# Design review: an antibody Fv against AlpA

## The starting interface

The target is AlpA, a putative DNA-binding transcriptional regulator from Pseudomonadota, and the binder is an antibody Fv.

Target sequence: MTLELPGLLEKTAFLREKQLVGDAKKQIAGLLPFSRATLWRRVKNGTFPAPIKLSERTTAWSTAEIRKWIADPTGYRASNIHAYR

Starting design: VH: QVQLQQSGPRLVRPSQTLSLTCAISGDSITKAFSSHSWIRQSPSRGLEWLGRTSGRYPDYNDYAVSVKSRITVNPDTSRNQFTLQLNSVTPEDTALYYCARFAIVGGGGGDHQFSYWGQGTLVTVSS VL: QSALTQPASVSGSPGQSITISCTGTSSDVGGPYGFNWYQQHPDKAPKVLLYEDSRRPSGVSSRFSGSKSGNTASLTISGLQAEDQADYHCSSYGSNSQLVFGGGTKLTVL

Here is the predicted structure of the unmutated complex.
């Protein structure tokens, strides 16, 4: 059994898209209750943390920011939403 | 079906602590992707958010700036409820107090946001 | 107090459409972060009508629609019915997780 999102937030500094939303083709459930499309809609409108680029090909989410989101999922608002609008 | 039921006193004296309880049925207070708030309403100020707890993450509770020095919101996971404690009340704290749960539910082609509210408790602060 | 401004009252006749505005006064609340709308009948708790400016939870009639332009949100109720007579509250969040409500708008259906 994989750790649920709260346990992973304490163990790692970053999470990747497929960890968050899973992969339906491979029957891998994501950690979040929404699809890839919903994840990026929320990133764009500032209702989920924006990712950072660890390298030109590596996009990841800070677990520190996800902890702020999971504490208030309906009320979270990103501080710098213009970067992804 | 999630329901929120409030309890607590309706009369509190100035300088005392206002304590209210919100019991949740139909789901766990620790369910992921939810948060729990106290919101009050008065004719002069309208709806006013006071504070929140996730239920699961009490270290991430947050409070309205206007009451932050006098408020605590605590989950009680063993009883599936959360409480409001507002210290040092004055007549300006007279209001109708609501508890509310805000949640994200996935599936069905996307996510949905829902709110669930208690019945309200009119609290009067007077001598 | 409130960083969100609503008209105190609006009125309309059955079958008409009305719009209620909600304007934020700060970059920390309103426009960039989106608006929610609540309906509140007398002696009842508020219920969410719209979130993220225009999204309806299940069970909310498509007669309720929302839009946003800059720092002003609009709730439009089409095909007014007597049961739409209620108070309507907008709300928003800022980057500091503070939930803020507008002062509310009393809708009268004449």
């Amino acid at each position: 059994m994989t750790l649920e999102l709260p346990g992973l937030l304490e163990k790692t500094a970053f999470l990747r898209e497929k960890q968050l939303v899973g992969d339906a083709k491979k029957q891998i459930a994501g950690l979040l209750p929404f699809s890839r499309a919903t994840l990026w809609r929320r990133v764009k409108n500032g209702t989920f943390p924006a990712p950072i680029k660890l390298s030109e090909r590596t996009t990841a989410w800070s677990t520190a920011e996800i902890r702020k989101w999971i504490a208030d999922p309906t009320g979270y608002r990103a501080s710098n939403i213009h970067a992804y609008r | 079906q999630v329901q929120l039921q409030q309890s607590g006193p309706r009369l509190v004296r100035p300088s005392q602590t206002l304590s209210l309880t919100c019991a949740i049925s139909g789901d766990s207070i620790t369910k992921a992707f939810s948060s729990h708030s106290w919101i009050r309403q008065s004719p002069s100020r309208g709806l006013e958010w006071l504070g929140r707890t996730s239920g699961r993450y009490p270290d991430y509770n947050d409070y309205a700036v206007s009451v932050k020095s006098r408020i605590t919101v605590n989950p009680d996971t063993s009883r599936n409820q959360f409480t409001l404690q507002l210290n040092s009340v004055t007549p300006e704290d007279t209001a109708l107090y609501y508890c509310a749960r805000f949640a994200i539910v996935g599936g069905g082609g996307g996510d949905h946001q829902f709110s669930y509210w208690g019945q309200g408790t009119l609290v009067t602060v007077s001598s | 107090q409130s960083a969100l401004t609503q008209p105190a009252s609006v009125s309309g006749s059955p079958g008409q459409s009305i719009t209620i505005s909600c304007t934020g006064t700060s970059s920390d609340v309103g426009g960039p972060y989106g608006f929610n709308w609540y309906q509140q009948h007398p002696d009842k708790a508020p219920k969410v009508l719209l979130y993220e400016d225009s999204r309806r939870p299940s069970g909310v009639s498509s007669r309720f629609s929302g839009s946003k332009s800059g720092n002003t949100a609009s709730l439009t109720i089409s095909g007014l019915q007597a049961e739409d007579q209620a108070d309507y509250h907008c709300s928003s969040y800022g980057s500091n997780s503070q939930l803020v409500f507008g002062g509310g708008t009393k809708l009268t259906v004449l």

Numbering runs sequentially along each chain, not by an antibody scheme, and binder residues are labeled heavy or light. All structures here are modeled, so read every effect on binding as a prediction, not a measurement.

Heavy F33 sits on a hydrophobic patch formed by target L5, L32, P33 and W69. Beside it, CDR-H2 covers target P6, R67, I70 and A71, while heavy S35 and R52 hold target D72 through a hydrogen bond and a salt bridge. Heavy F102, I104 and Q113 gather around target T74.

Heavy D111 and light E52 both pair with target R41 and R42, with light R55 close by. Light Y33 and Y93 lie against target R77. Each candidate applies one or more swaps to the working design, meaning the best one so far.

## The heavy loops and the light-chain rim

The first candidate, heavy I104W in CDR-H3, ranks worse than the starting design. Isoleucine rests against target P73 and T74, whereas the tryptophan variant cannot be placed reliably. The indole may be too bulky for this spot, but no trustworthy new contacts are available to confirm that.

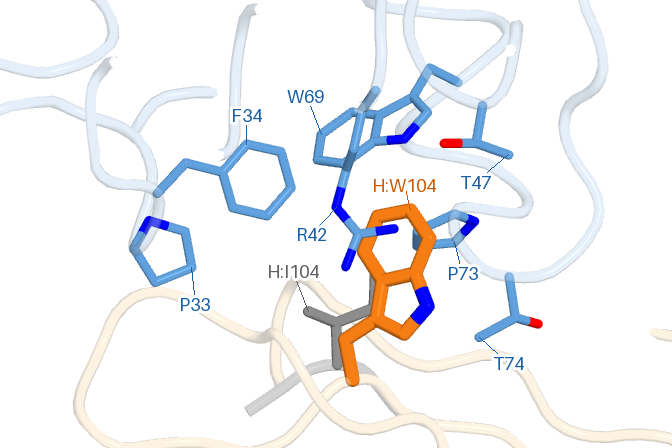
Heavy I104W near target P33, W69, P73 and T74, with the old side chain gray, the new one orange and target residues blue. Throughout, dashed lines are the polar contacts of just the one model drawn; the text goes by what most predictions agree on, which may be fewer bonds.

Combining heavy R56S with heavy F102W is computed to be unfavorable. The original arginine touches target P6, and the phenylalanine touches target T74. The model settles on no dependable arrangement for the pair, so this candidate alone cannot show which swap is responsible.

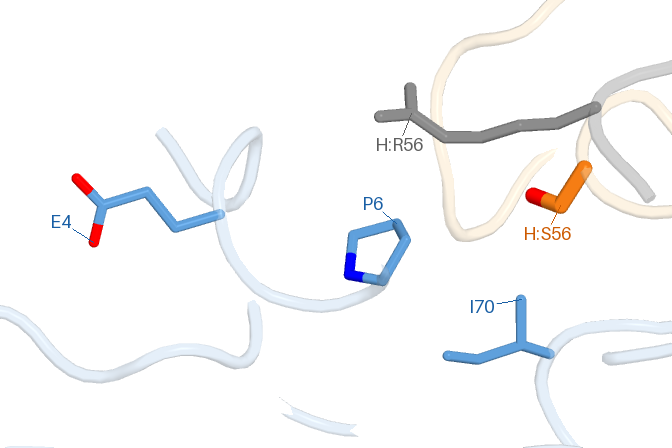
Heavy R56S beside target E4, P6 and I70.

With light G34V in CDR-L1, predicted binding is stronger. Glycine makes no consistent contact, while valine reaches target N45 and T47. A compact branched side chain probably fills space left open at the rim, adding packing without much bulk. The swap enters the working design.

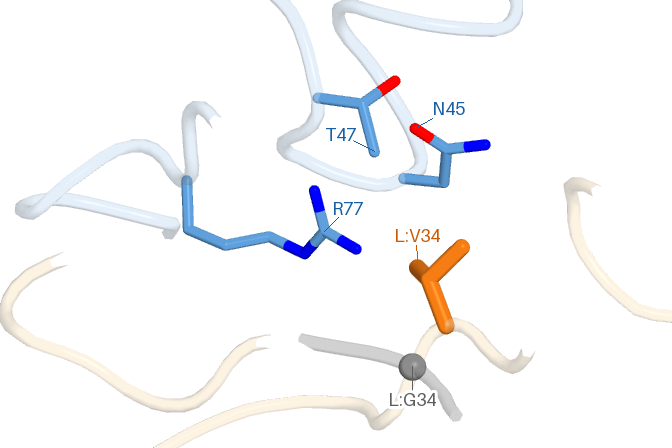
Light G34V with target N45, T47 and R77.

Heavy R56S, now on its own, is predicted to be neutral. The position trades contact with target P6 for target I70, and neighboring heavy Y57 gains a hydrogen bond to the target P6 backbone and contact with target R67. These gains may offset the loss, and the swap is not kept. The result points toward heavy F102W as the liability in the earlier pair, although the background now includes light V34.

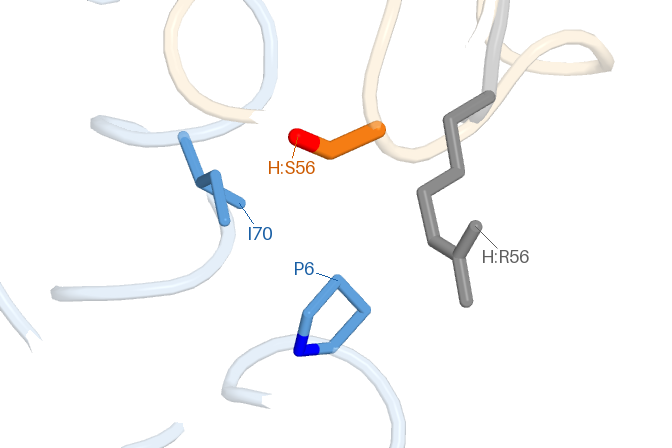
Heavy R56S with target P6 and I70.

## Charges around target R41, D72 and R77

The candidate carrying heavy Y60D and heavy F102E ranks far worse. In the working design, the tyrosine lies across target R67, K68 and A71, and the phenylalanine meets target T74. No reliable pose emerges after the swaps. Losing aromatic packing and having to strip water from new carboxylates are both plausible costs, and the two swaps cannot be judged separately.

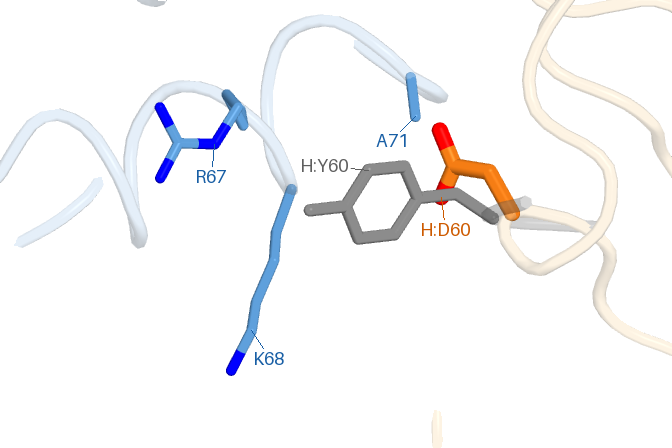
Heavy Y60D, overlaid on the earlier design's pose, with target R67, K68 and A71.

Light R55G in CDR-L2 is inferior by the score. The arginine leans against target R41 despite their shared positive charge, and glycine gives up that contact. Heavy D111 also loses its salt bridge to target R41, and light E52 its hydrogen bond to target N45. The arginine seems to help organize this polar cluster, which may outweigh the repulsion.

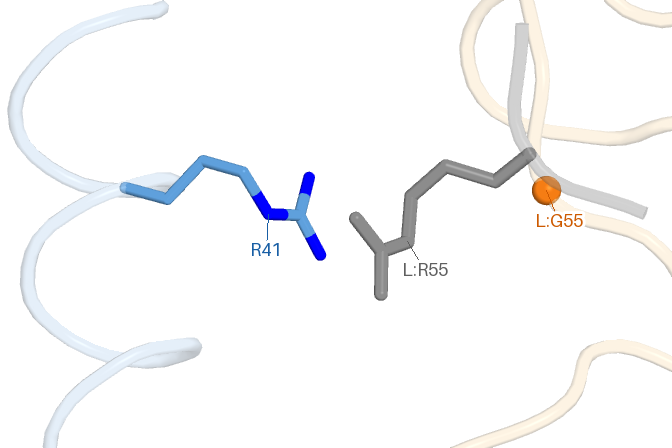
Light R55G next to target R41.

Heavy S54D in CDR-H2 is predicted to be strongly deleterious. Both side chains touch target A71, and the visible loss is the packing of heavy S35 against target D72. That small change hardly explains so large a drop. One possibility is that a carboxylate is poorly tolerated against a nonpolar alanine with an acidic neighbor.

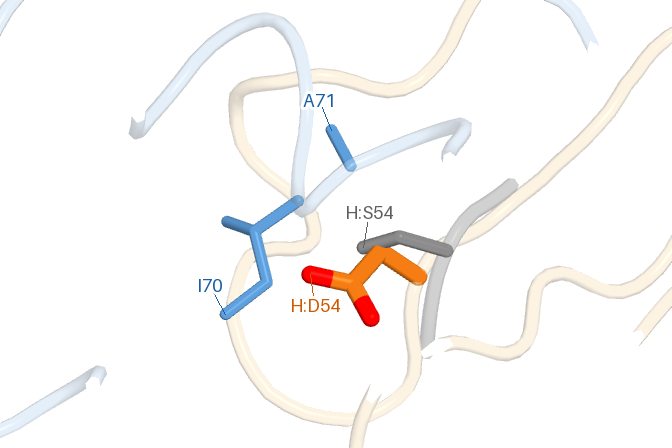
Heavy S54D beside target I70 and A71.

Pairing heavy R56F with light Y93D is computed to be favorable. Phenylalanine keeps the contact with target P6 and extends to L5 and I70, a nonpolar surface well suited to a ring. In CDR-L3, aspartate gives up the tyrosine's contact with target T74 but stays against G75 and R77, forming a salt bridge with the latter. Light S95 also reaches target R77, and heavy Y57 reaches target R67.

Light D93 and heavy D62 now sit near the like-charged target D72, a cost the gains apparently outweigh. Either swap could drive the improvement, and both join light V34 in the working design.

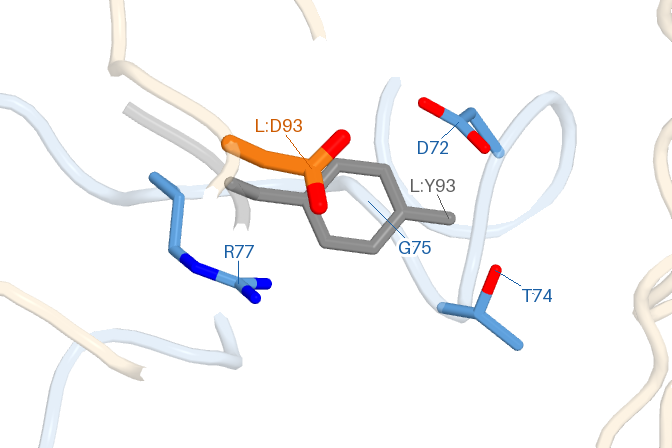
Light Y93D among target D72, T74, G75 and R77.

Heavy S35N together with heavy Y60E makes predicted binding much weaker. The swaps replace the serine that hydrogen-bonds to target D72 and the ring that covers target R67, K68 and A71, and the resulting pose is too uncertain to interpret. An acid at heavy position 60 might look complementary to those basic residues, but neither pair containing one supports the idea.

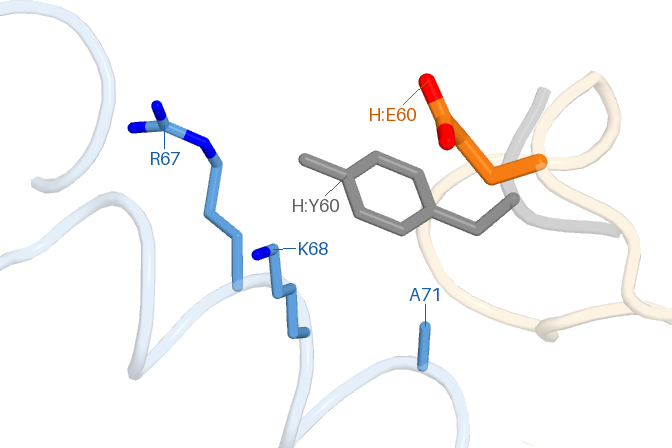
Heavy Y60E, superimposed on the earlier design's pose, near target R67, K68 and A71.

Light R55M with the reversion light D93Y is far inferior by the score. Methionine does not maintain the arginine's contact with target R41. Tyrosine still touches target G75 and R77 but cannot form the salt bridge, and light S95 loses its contact with target R77. This fits a useful role for light D93, though the loss of light R55 may account for some of the drop.

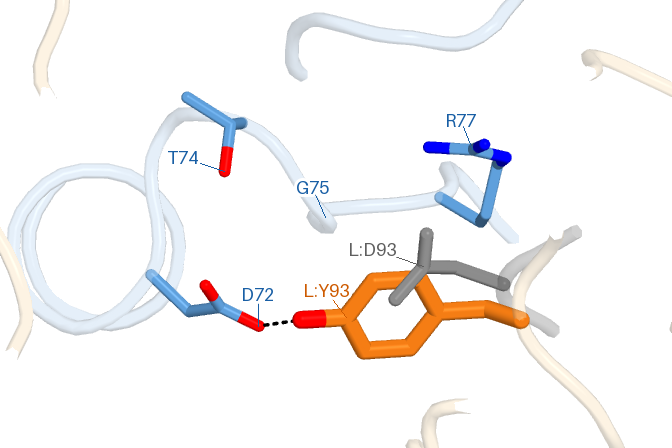
Light D93Y with target D72, T74, G75 and R77.

## CDR-H1, CDR-H3 and their neighbors

Heavy D111E ranks about level with the working design. Glutamate preserves the packing against target F34 and the salt bridges to target R41 and R42, while heavy F33 loses a contact it has acquired with target I70. The flexible target arginines seem able to accommodate either length of acid. Aspartate stays.

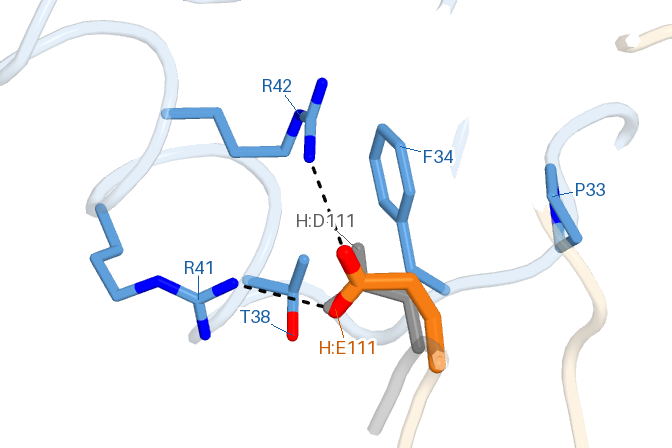
Heavy D111E near target F34, T38, R41 and R42.

Making heavy S35Y and heavy F102T together is computed to be highly unfavorable. Tyrosine exchanges the serine's hydrogen bond to target D72 for one to the target I70 backbone and touches target P73, while threonine loses hold of target T74. The binder shifts, separating heavy F33 from target I70, heavy S54 from target A71, and heavy F56 from target L5. A large residue in a small site, a missing ring, or both could cause this movement.

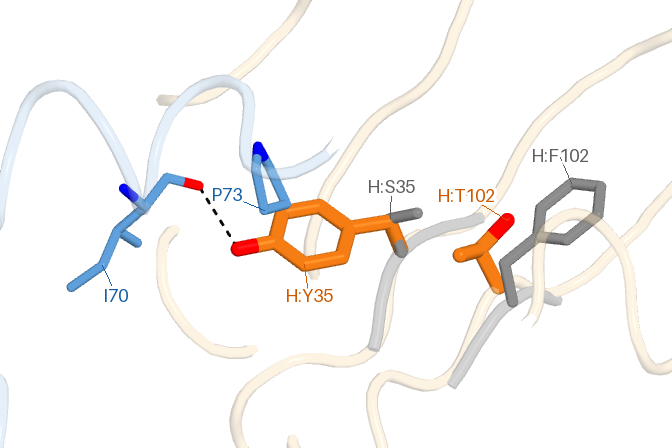
Heavy S35Y and F102T with target I70 and P73, the old binder overlaid on the new pose.

For heavy F102S plus light R55H, predicted binding is far weaker. The replaced side chains rest on target T74 and R41, respectively, and the variant yields no credible placement. Serine is much smaller than phenylalanine, and histidine lacks the reach of arginine, so support may be lost at either site.

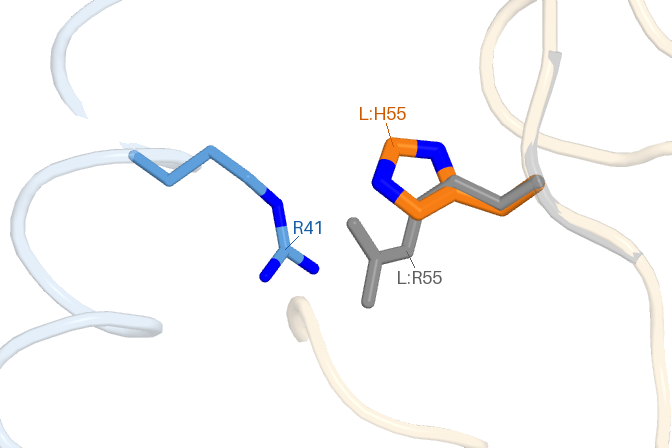
Light R55H, laid onto the earlier design's pose, beside target R41.

Heavy F33M combined with heavy D111N ranks worse. Methionine retains target P33 and W69 and adds P73 and a backbone-to-backbone hydrogen bond with I70, but no longer covers L5 or L32. Asparagine stays against target F34 without the salt bridges to R41 and R42. Elsewhere, heavy Q113 gains a hydrogen bond to target R42, while heavy F56 and I104 lose target L5 and T74, respectively. The new hydrogen bonds apparently do not repay the lost charge pairing and nonpolar coverage.

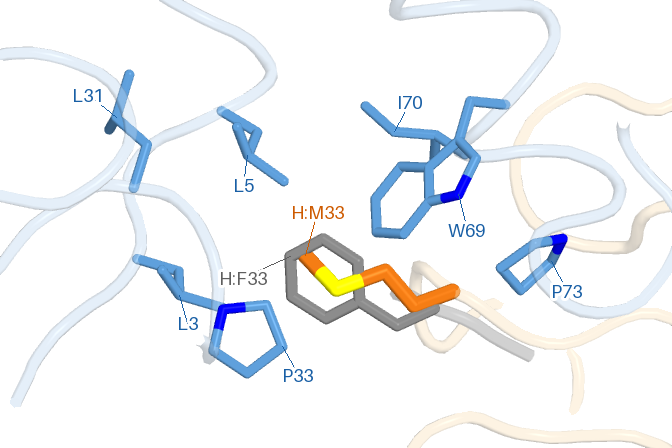
Heavy F33M among target L5, P33, W69, I70 and P73.

## The light chain around target N45

The candidate with light P32L and light V34W is predicted to be markedly deleterious. Leucine touches target I81 just as proline does. Valine at this stage meets target T47 and R77, whereas tryptophan meets N45 and T47. Other losses lie farther away: the hydrogen bond from heavy S35 to target D72, heavy F56 against target L5, and light S95 against target R77. Extra bulk or the loss of proline's rigidity may disturb how the whole Fv sits.

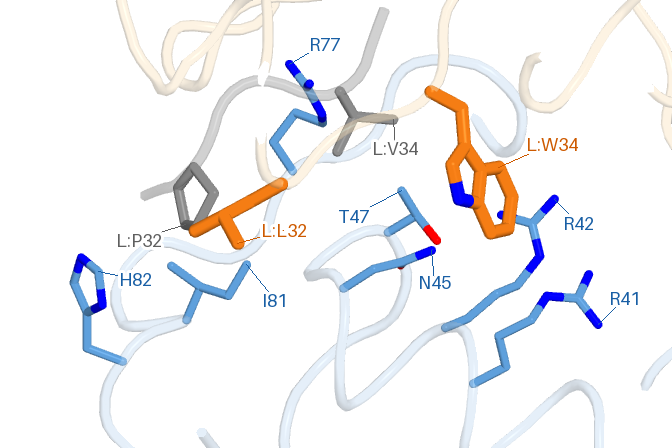
Light V34W and P32L with target N45, T47, R77 and I81.

Light E52K ranks far worse than the working design. Glutamate forms salt bridges with target R41 and R42 and a hydrogen bond with target N45. Lysine loses all of these and puts a positive charge near target R42. Heavy D111 also loses its packing against target F34, and heavy I104 against target T74. Charge reversal at this basic patch is the likely cause.

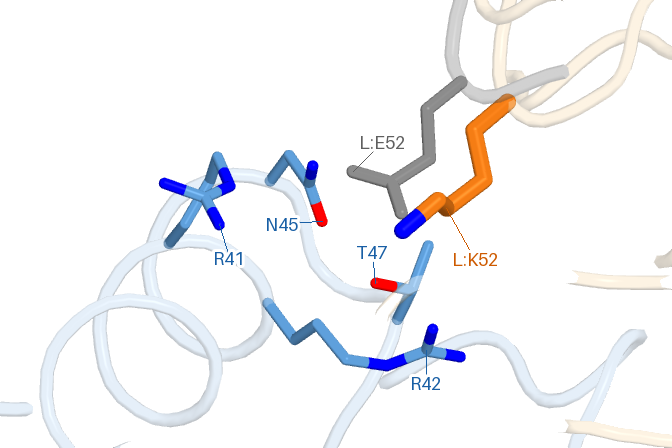
Light E52K near target R41, R42, N45 and T47.

## The whole interface and what AlpA favors

The best design carries light G34V, heavy R56F and light Y93D. It ranks far better than the start, and its interface is predicted with moderate confidence.

Final design: VH: QVQLQQSGPRLVRPSQTLSLTCAISGDSITKAFSSHSWIRQSPSRGLEWLGRTSGFYPDYNDYAVSVKSRITVNPDTSRNQFTLQLNSVTPEDTALYYCARFAIVGGGGGDHQFSYWGQGTLVTVSS VL: QSALTQPASVSGSPGQSITISCTGTSSDVGGPYVFNWYQQHPDKAPKVLLYEDSRRPSGVSSRFSGSKSGNTASLTISGLQAEDQADYHCSSDGSNSQLVFGGGTKLTVL

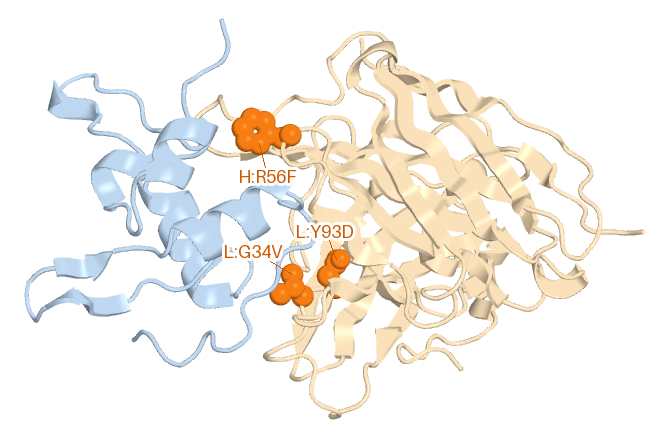
The final complex, with the target pale blue, the binder pale orange and side chains that differ from the start as orange spheres.

The predictions favor aromatic coverage of the target's nonpolar surface, with heavy F33 on target L5, L32, P33, W69 and I70, and heavy F56 on target L5, P6 and I70. They also favor keeping heavy Y60 along the target helix at R67 to A71, and heavy F102 and I104 against target T74. The evidence for these aromatic residues comes from paired swaps, so their individual weights remain uncertain.

Opposite the target's arginines at positions 41, 42 and 77, the models prefer acids. Light E52 has the clearest support, heavy position 111 accepts aspartate or glutamate, and light D93 pairs with target R77 as part of a favorable double swap. Light R55 appears worth keeping despite its like-charged neighbor. At light position 34, a compact valine is favored over glycine, and small, neutral serines remain the preferred residues at heavy positions 35 and 54, beside target D72 and A71.

The single swaps predicted to hurt are lysine at light 52, aspartate at heavy 54, glycine at light 55 and tryptophan at heavy 104. The predictions also disfavor combinations that replace the ring at heavy 60 or 102, or that put a large aromatic at heavy 35 or light 34.